The target is a CENP-V/GFA domain-containing protein from Betaproteobacteria.

Target sequence: MPESGTARCHCGGVEMVAEFPSRFVAHCYCASCRRTHAAGVVTWIGFRREQVRITKGADLIRDYESSRGTHRKFCGQCGTRLAFESSHGKWAEEVHMPLAIFTTPVDRPPGGNAFPEERPDWAPFNAHERD

Starting minibinder: NRPGLSPREEELYQKYRVRFINLKEFYRKFQIYAEEAKKIGEEVVEESVEDFLWHLIDNGEVPEEEFEALKEKLKEAFLQ

Computed backbone of the complex, before any changes:
Amino acid sequence: MPESGTARCHCGGVEMVAEFPSRFVAHCYCASCRRTHAAGVVTWIGFRREQVRITKGADLIRDYESSRGTHRKFCGQCGTRLAFESSHGKWAEEVHMPLAIFTTPVDRPPGGNAFPEERPDWAPFNAHERD
Amino acid sequence: NRPGLSPREEELYQKYRVRFINLKEFYRKFQIYAEEAKKIGEEVVEESVEDFLWHLIDNGEVPEEEFEALKEKLKEAFLQ
């Protein structure tokens, strides 16, 4: 098992390192995730805050507070979504990152779903796969 | 936002979208959330209820003012 994973934005201006083990990997189908990422699903990998370091481009990172205490971070240069952070509940000590921005292997496959009942009809995992 | 709506239509959209989640659907959504959490080994506790509610607030389905009332309803129904 790798000790850490590396993530970067599309332009390469932001790089992040996350220490394993991750807390979880899960698909989220909620409207906010779909809208803020312009996608039918976002696959998240979760870490405790201390497991994640910004190793390049911290000054490029911008913050969208989508509701009070909910922060969605992105690269201000290329728009790549980088992190979800919350000041509420169990998530207050966590950083969630889109799995898709990792450029190295991660430590676990997706093991769950959030809000699967919100999955749009047009967003199958595989175009031929049935729900 | 839904561009092209009249001011009255926009008012109704915001009002109904935010305030028309019915209690049965609300409980069902939490039940699903809790079942999925258990599949990944997460214990469902009071903070799980809070995470769920802040998600709905962020999603525009529940106004922030209803947080405490809805939290108590979910605790009564699922956490006893």
């Amino acid at each position: 098992m790798p000790e850490s994973g590396t993530a970067r934005c599309h332009c390469g201006g932001v790089e992040m390192v996350a220490e394993f083990p991750s807390r979880f990997v899960a698909h989220c189908y909620c409207a906010s995730c779909r809208r803020t990422h312009a996608a039918g699903v976002v696959t998240w990998i979760g870490f405790r805050r201390e497991q994640v370091r910004i190793t390049k481009g911290a000054d490029l990172i911008r913050d969208y507070e989508s509701s009070r205490g909910t922060h969605r971070k992105f690269c201000g240069q290329c728009g790549t979504r980088l992190a979800f952070e919350s000041s509420h509940g169990k998530w207050a000590e966590e950083v969630h990152m889109p799995l898709a921005i990792f450029t190295t292997p991660v430590d676990r496959p997706p093991g769950g779903n959030a809000f699967p009942e919100e999955r749009p009809d047009w967003a199958p995992f595989n175009a031929h796969e049935r729900d | 936002n839904r561009p092209g709506l009249s001011p009255r239509e926009e008012e109704l959209y915001q009002k109904y979208r935010v305030r028309f989640i019915n209690l049965k659907e609300f409980y069902r959504k939490f039940q699903i959330y809790a079942e999925e959490a258990k599949k990944i080994g997460e214990e469902v506790v009071e903070e799980s209820v809070e995470d769920f509610l802040w998600h709905l607030i962020d999603n525009g389905e529940v106004p922030e003012e209803e947080f405490e009332a809805l939290k108590e309803k979910l605790k009564e129904a699922f956490l006893q």

All structures and binding outcomes here are computational predictions, and none has been measured in an assay.

Step 1 changes the binder's D to N at position 51, in helix 3. The predicted verdict is improved binding. D51 rests against target G89, K90 and W91 and hydrogen bonds to the K90 backbone. N51 gives up the packing with K90 but keeps the rest and adds a hydrogen bond to the target H88 backbone. An amide can donate hydrogen bonds as well as accept them, which may suit this loop. This variant becomes the baseline.

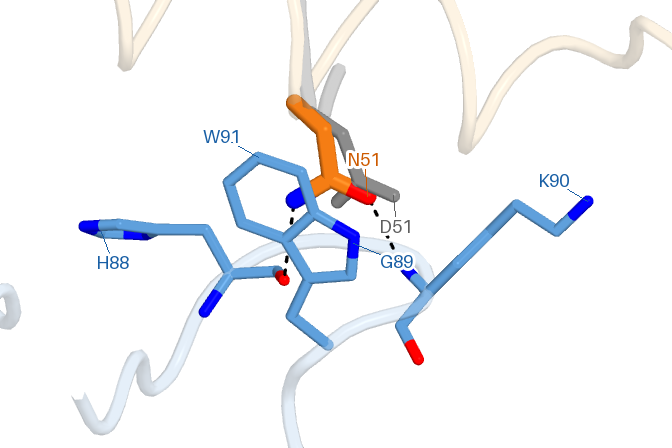
D to N at position 51, with the old side chain gray, the new one orange and target H88, G89, K90 and W91 blue. Only one of the repeated predictions is pictured each time, with dashes for its possible hydrogen bonds; the text follows the consensus of the predictions, so the two can differ.

Step 2 is N to Y at position 51, and the variant's modelled grip on the target loosens. Tyrosine lies against target F84 and W91 but loses the backbone hydrogen bonds to H88 and K90. Elsewhere, binder K29 loses its salt bridge to target E117. Aromatic packing seems a poor trade for those polar contacts, and N51 stays.

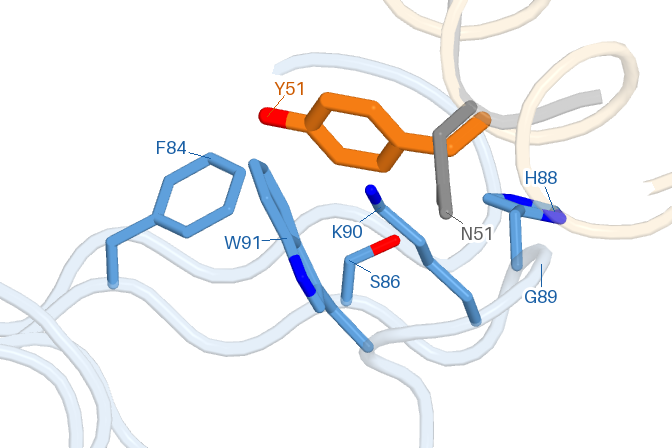
N to Y at position 51, near target F84, H88, K90 and W91.

In step 3, the variant with E to K at position 42, in a binder loop, is predicted to bind worse. E42 forms a salt bridge with target K90, whereas lysine only grazes target F24. Binder E43 and N51 also lose contacts with the target's K90 loop, perhaps because a positive charge is unwelcome near that lysine.

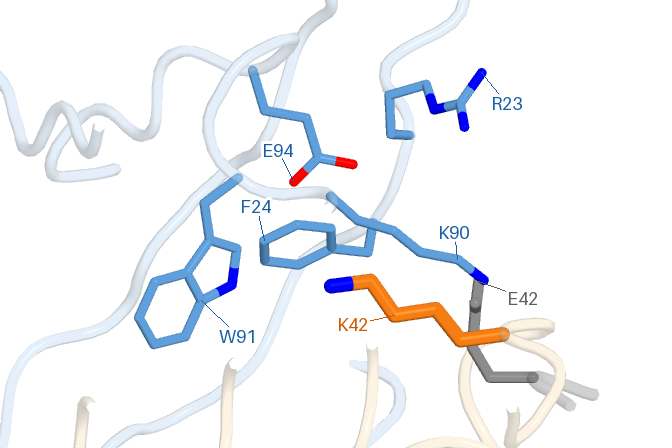
E to K at position 42, with target R23, F24, K90 and W91.

Step 4 tries E to M at position 42. With this substitution, the binder is expected to bind much like the baseline. The salt bridge to target K90 goes, and methionine settles against target F24. Hydrophobic contact plausibly offsets the lost charge pair, but the baseline keeps E42.

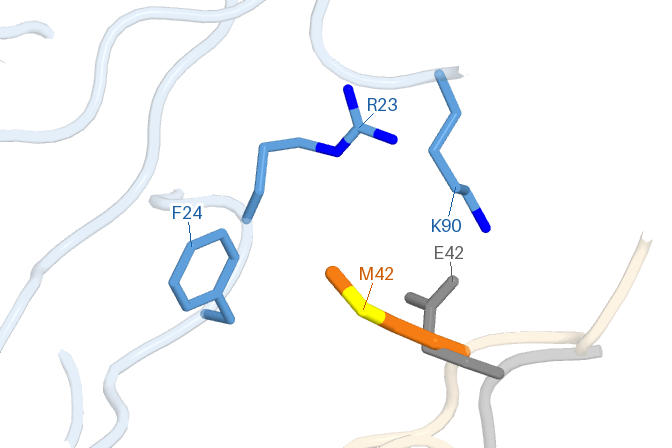
E to M at position 42, with target R23, F24 and K90.

Step 5 combines S to R at position 48, N to W at 51, W to K at 54 and H to F at 55, all in helix 3. This yields a binder predicted to grip far less firmly than the baseline. The original residues at 51, 54 and 55 engage the target's H88 to W91 loop, R68, C30 and F115. The variant cannot be placed reliably on the target, so its contacts are unknown, and no single substitution can be blamed.

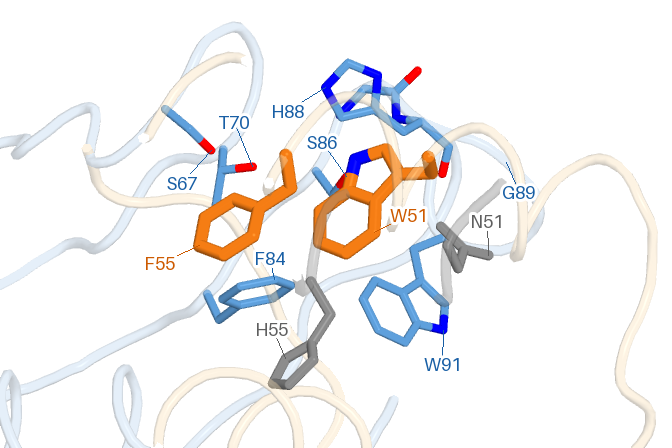
N to W at position 51 and H to F at 55, laid onto the earlier design's pose near target T70, F84, H88 and W91.

Step 6, E to W at position 64 in helix 4, presumably makes the binder inferior to the baseline in predicted binding. Glutamate forms a salt bridge with target R68, while tryptophan only leans against it. Aromatic rings can pair well with arginine, but here the negative charge appears to be worth more.

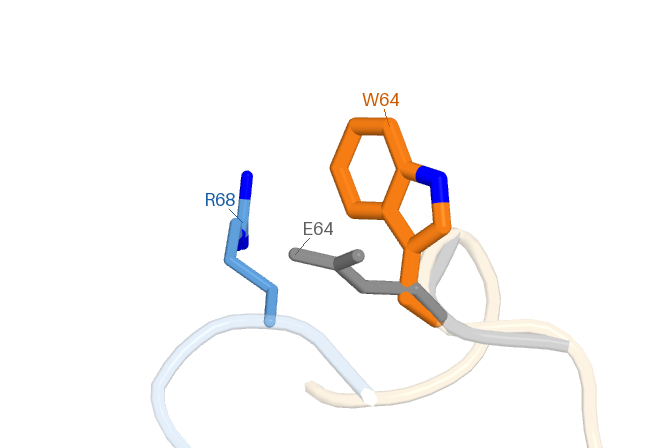
E to W at position 64, beside target R68.

Step 7 is K to R at position 29, in helix 2, and the computed verdict is improved binding. Arginine keeps lysine's salt bridges to target E117 and E118 and adds packing against E117. Binder H55 also gains a hydrogen bond to target E118. The broad guanidinium group probably fits these neighbouring acids better than lysine's compact amine. R29 joins N51 in the baseline.

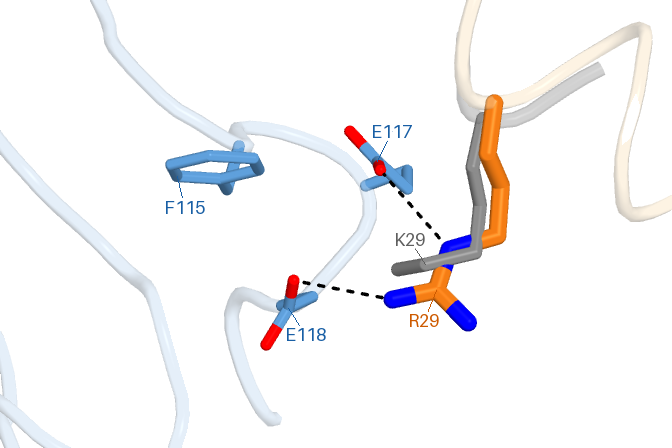
K to R at position 29, with target F115, E117 and E118.

Step 8 makes V to N at position 44, and the predicted grip loosens. Neither residue makes a lasting target contact from this loop position. Even so, binder E42 loses its salt bridge to target K90, and binder I32 and E36 lose packing with target E117 and P116, respectively. The effect looks indirect, possibly through a change in loop shape.

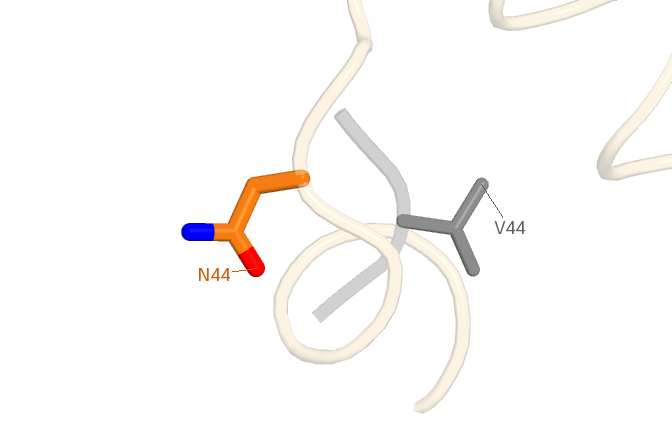
V to N at position 44, with no target residue close enough to draw.

Step 9 is the reversal, N to D at position 51, and the variant is predicted to bind about as well as the baseline. Aspartate hydrogen bonds to the backbone of target K90 and W91, where asparagine uses H88 and K90. The advantage from step 1 does not recur with R29 present, so the preference seems to depend on context. N51 is retained.

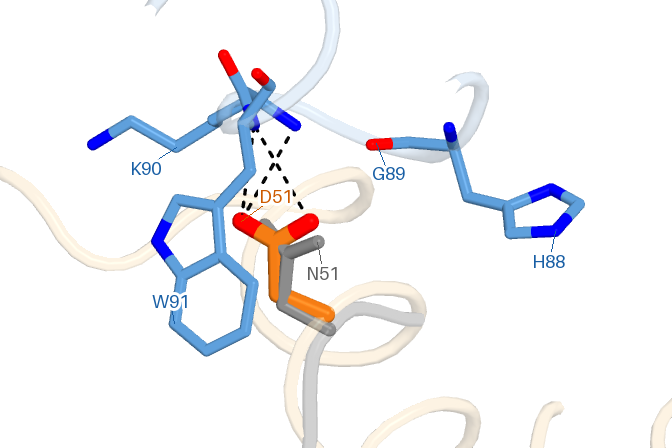
N to D at position 51, with target H88, G89, K90 and W91.

Step 10 brings N to S at position 22, E to M at 42, V to D at 44 and S to T at 48. For this set, the prediction is looser binding. The salt bridge from binder position 42 to target K90 is lost, and methionine merely brushes target F24 and W91. The other new residues have no stable target contact, and helix 2 loses some packing with target P116 and E117. M42 alone is neutral in step 4, which hints at the other substitutions or the combination without settling it.

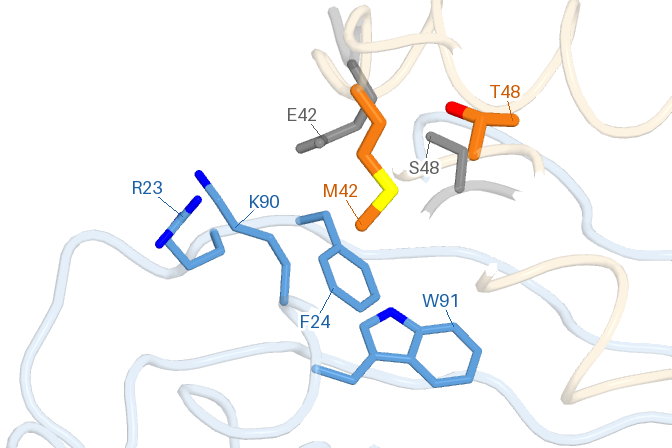
E to M at position 42 and S to T at 48, with target R23, F24, K90 and W91.

Step 11, D to S at position 58 in helix 3, yields a binder expected to grip far less firmly. D58 hydrogen bonds to target S32, S66 and S67, touches T70 and forms a salt bridge with R72. The variant has no trustworthy bound arrangement to inspect. A short, neutral serine probably cannot sustain a network built around a carboxylate.

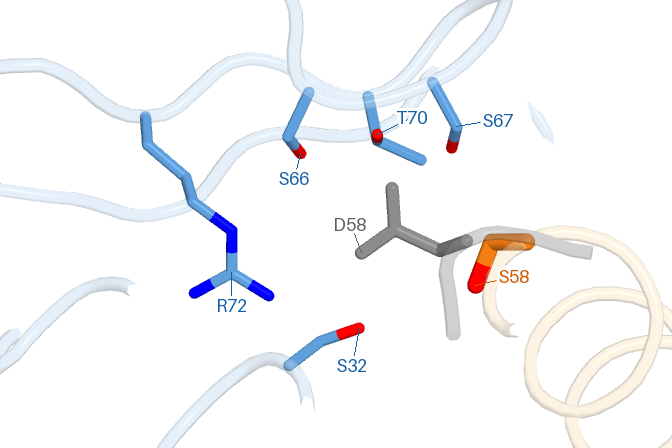
D to S at position 58, with target S32, S66, S67, T70 and R72.

Step 12 combines I to L at position 40, E to M at 42, V to D at 45 and D to E at 58. In terms of predicted binding, this makes the binder superior to the baseline. In helix 2, I40 touches target F24, whereas L40 lies against target A26, G111 and G112. M42 covers target F24 and W91 and gives up the salt bridge to K90, which D45 now supplies where valine made only glancing contact. E58 preserves the bonds to target S32, S66, S67 and R72.

One reading is that moving the acid to position 45 frees position 42 for hydrophobic packing, though this step isolates no substitution. All four are carried forward.

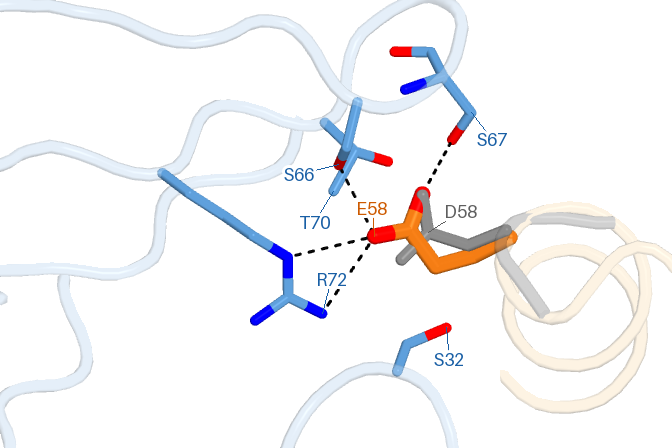
D to E at position 58, with target S32, S66, S67, T70 and R72.

Step 13 is Y to I at position 33, in helix 2, and the modelled grip loosens sharply. Tyrosine sits against target F115, which isoleucine scarcely reaches. Binder F52 loses F115 too, while binder I32 and L40 lose target E117 and A26, respectively. The large ring likely supports the surrounding packing as well as making its own contact.

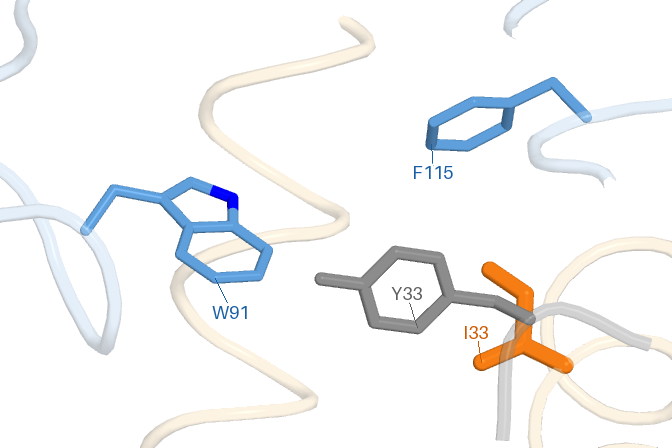
Y to I at position 33, with target W91 and F115.

In step 14, the variant with H to Y at position 55, in helix 3, is computed to bind worse. Tyrosine keeps histidine's contacts with target C30 and F115 and adds W91, but drops the hydrogen bond to E118. Binder M42, W54 and E58 each lose some packing as well. The bigger ring may displace its neighbours while sacrificing a useful polar contact.

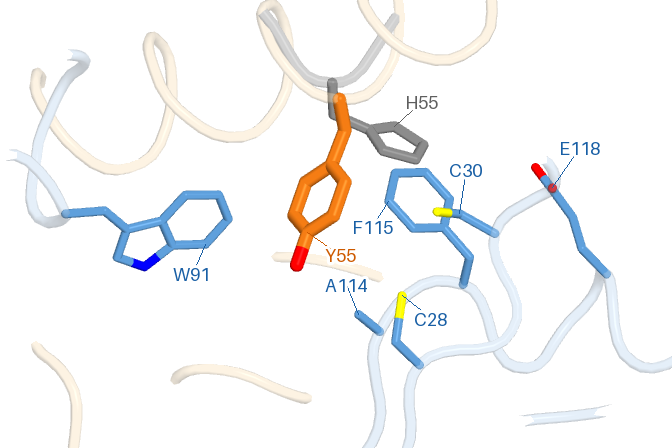
H to Y at position 55, with target C30, W91, F115 and E118.

Step 15 tests E to D at position 64, and the prediction for this binder is looser binding. Both acids form a salt bridge with target R68, so the contacts do not explain the result. The shorter side chain might reach with poorer geometry.

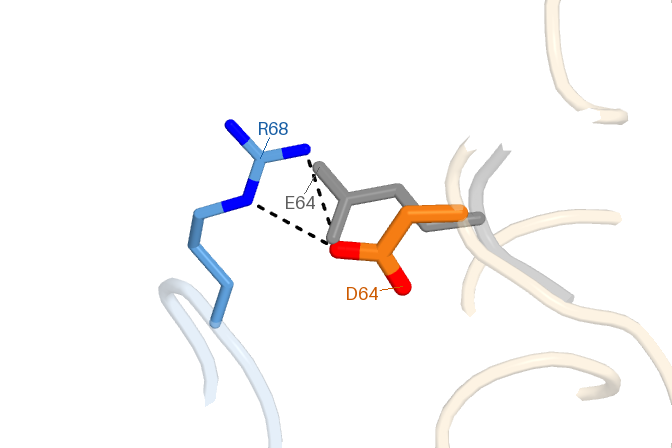
E to D at position 64, beside target R68.

Step 16, D to S at position 45, yields a binder predicted to grip less firmly than the baseline. Serine loses the salt bridge to target K90 and finds no lasting replacement. Binder E43 also loses its backbone hydrogen bond to K90, and binder M42 comes away from target W91. The aspartate seems to help hold this binder loop against the target.

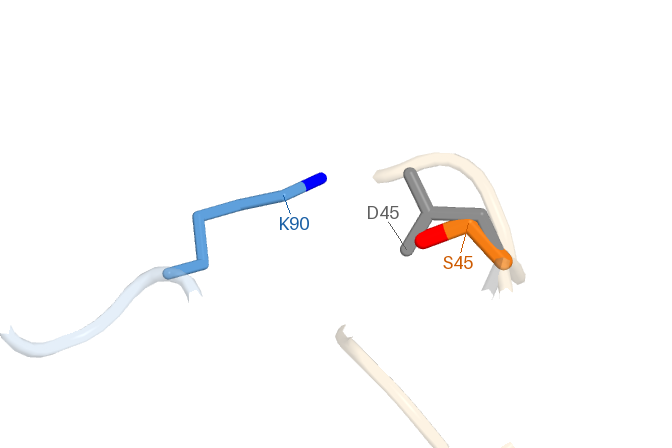
D to S at position 45, beside target K90.

Step 17 combines K to E at position 38, S to G at 48, N to D at 51 and W to Y at 54. The set presumably leaves the binder inferior to the baseline in computed binding. Y54 still touches target H88 but lacks tryptophan's hydrogen bond to it and its packing with target R68. D51 remains on the target's K90 loop, while E38 and G48 make no steady contact. The smaller ring or a helix-weakening glycine could be responsible, but the effects cannot be separated.

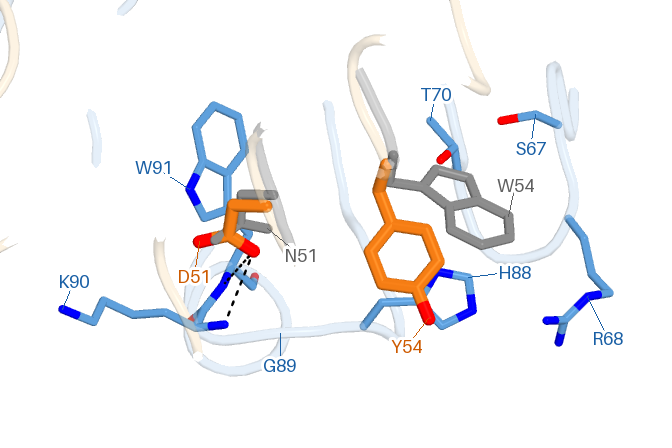
N to D at position 51 and W to Y at 54, with target R68, H88, K90 and W91.

The best design overall is the one from step 12, with a confidently modelled interface and far better predicted binding than the start. It carries K to R at position 29, I to L at 40, E to M at 42, V to D at 45, D to N at 51 and D to E at 58.

Final sequence: NRPGLSPREEELYQKYRVRFINLKEFYRRFQIYAEEAKKLGMEVDEESVENFLWHLIENGEVPEEEFEALKEKLKEAFLQ

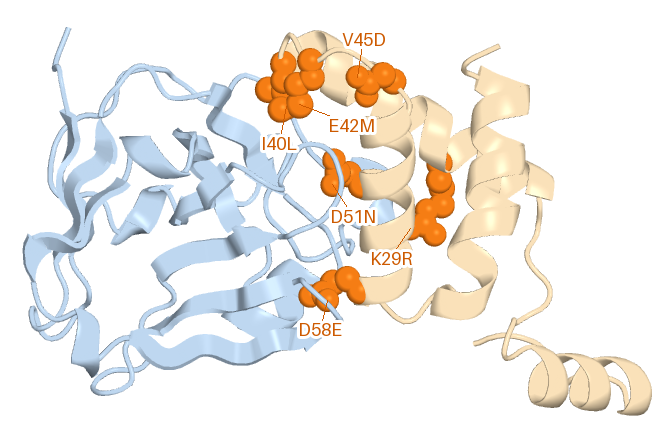
The whole final complex, with the target pale blue, the binder pale orange and side chains that differ from the start as orange spheres.

Against this target, the predictions most strongly favor an acid at binder position 58, facing target S32, S66, S67 and R72, and a large aromatic residue, here tyrosine, at 33 against target F115. They also favor complementary charges: arginine at 29 for target E117 and E118, glutamate at 64 for target R68, and a loop acid for target K90. The best arrangement tried puts that acid at 45, with hydrophobic residues at 40 and 42. Along binder helix 3, they prefer asparagine or aspartate at 51 for the target loop's backbone and histidine at 55 for target C30, F115 and E118. Binder W54 spans target R68 and H88, though it is never tested alone.

The predictions disfavor serine in place of the acids at binder positions 45 and 58, isoleucine at 33, lysine at 42, tyrosine at 51 or 55, and tryptophan or even aspartate at 64. They also favor valine over asparagine at 44, so a residue with no steady target contact is not necessarily free to change.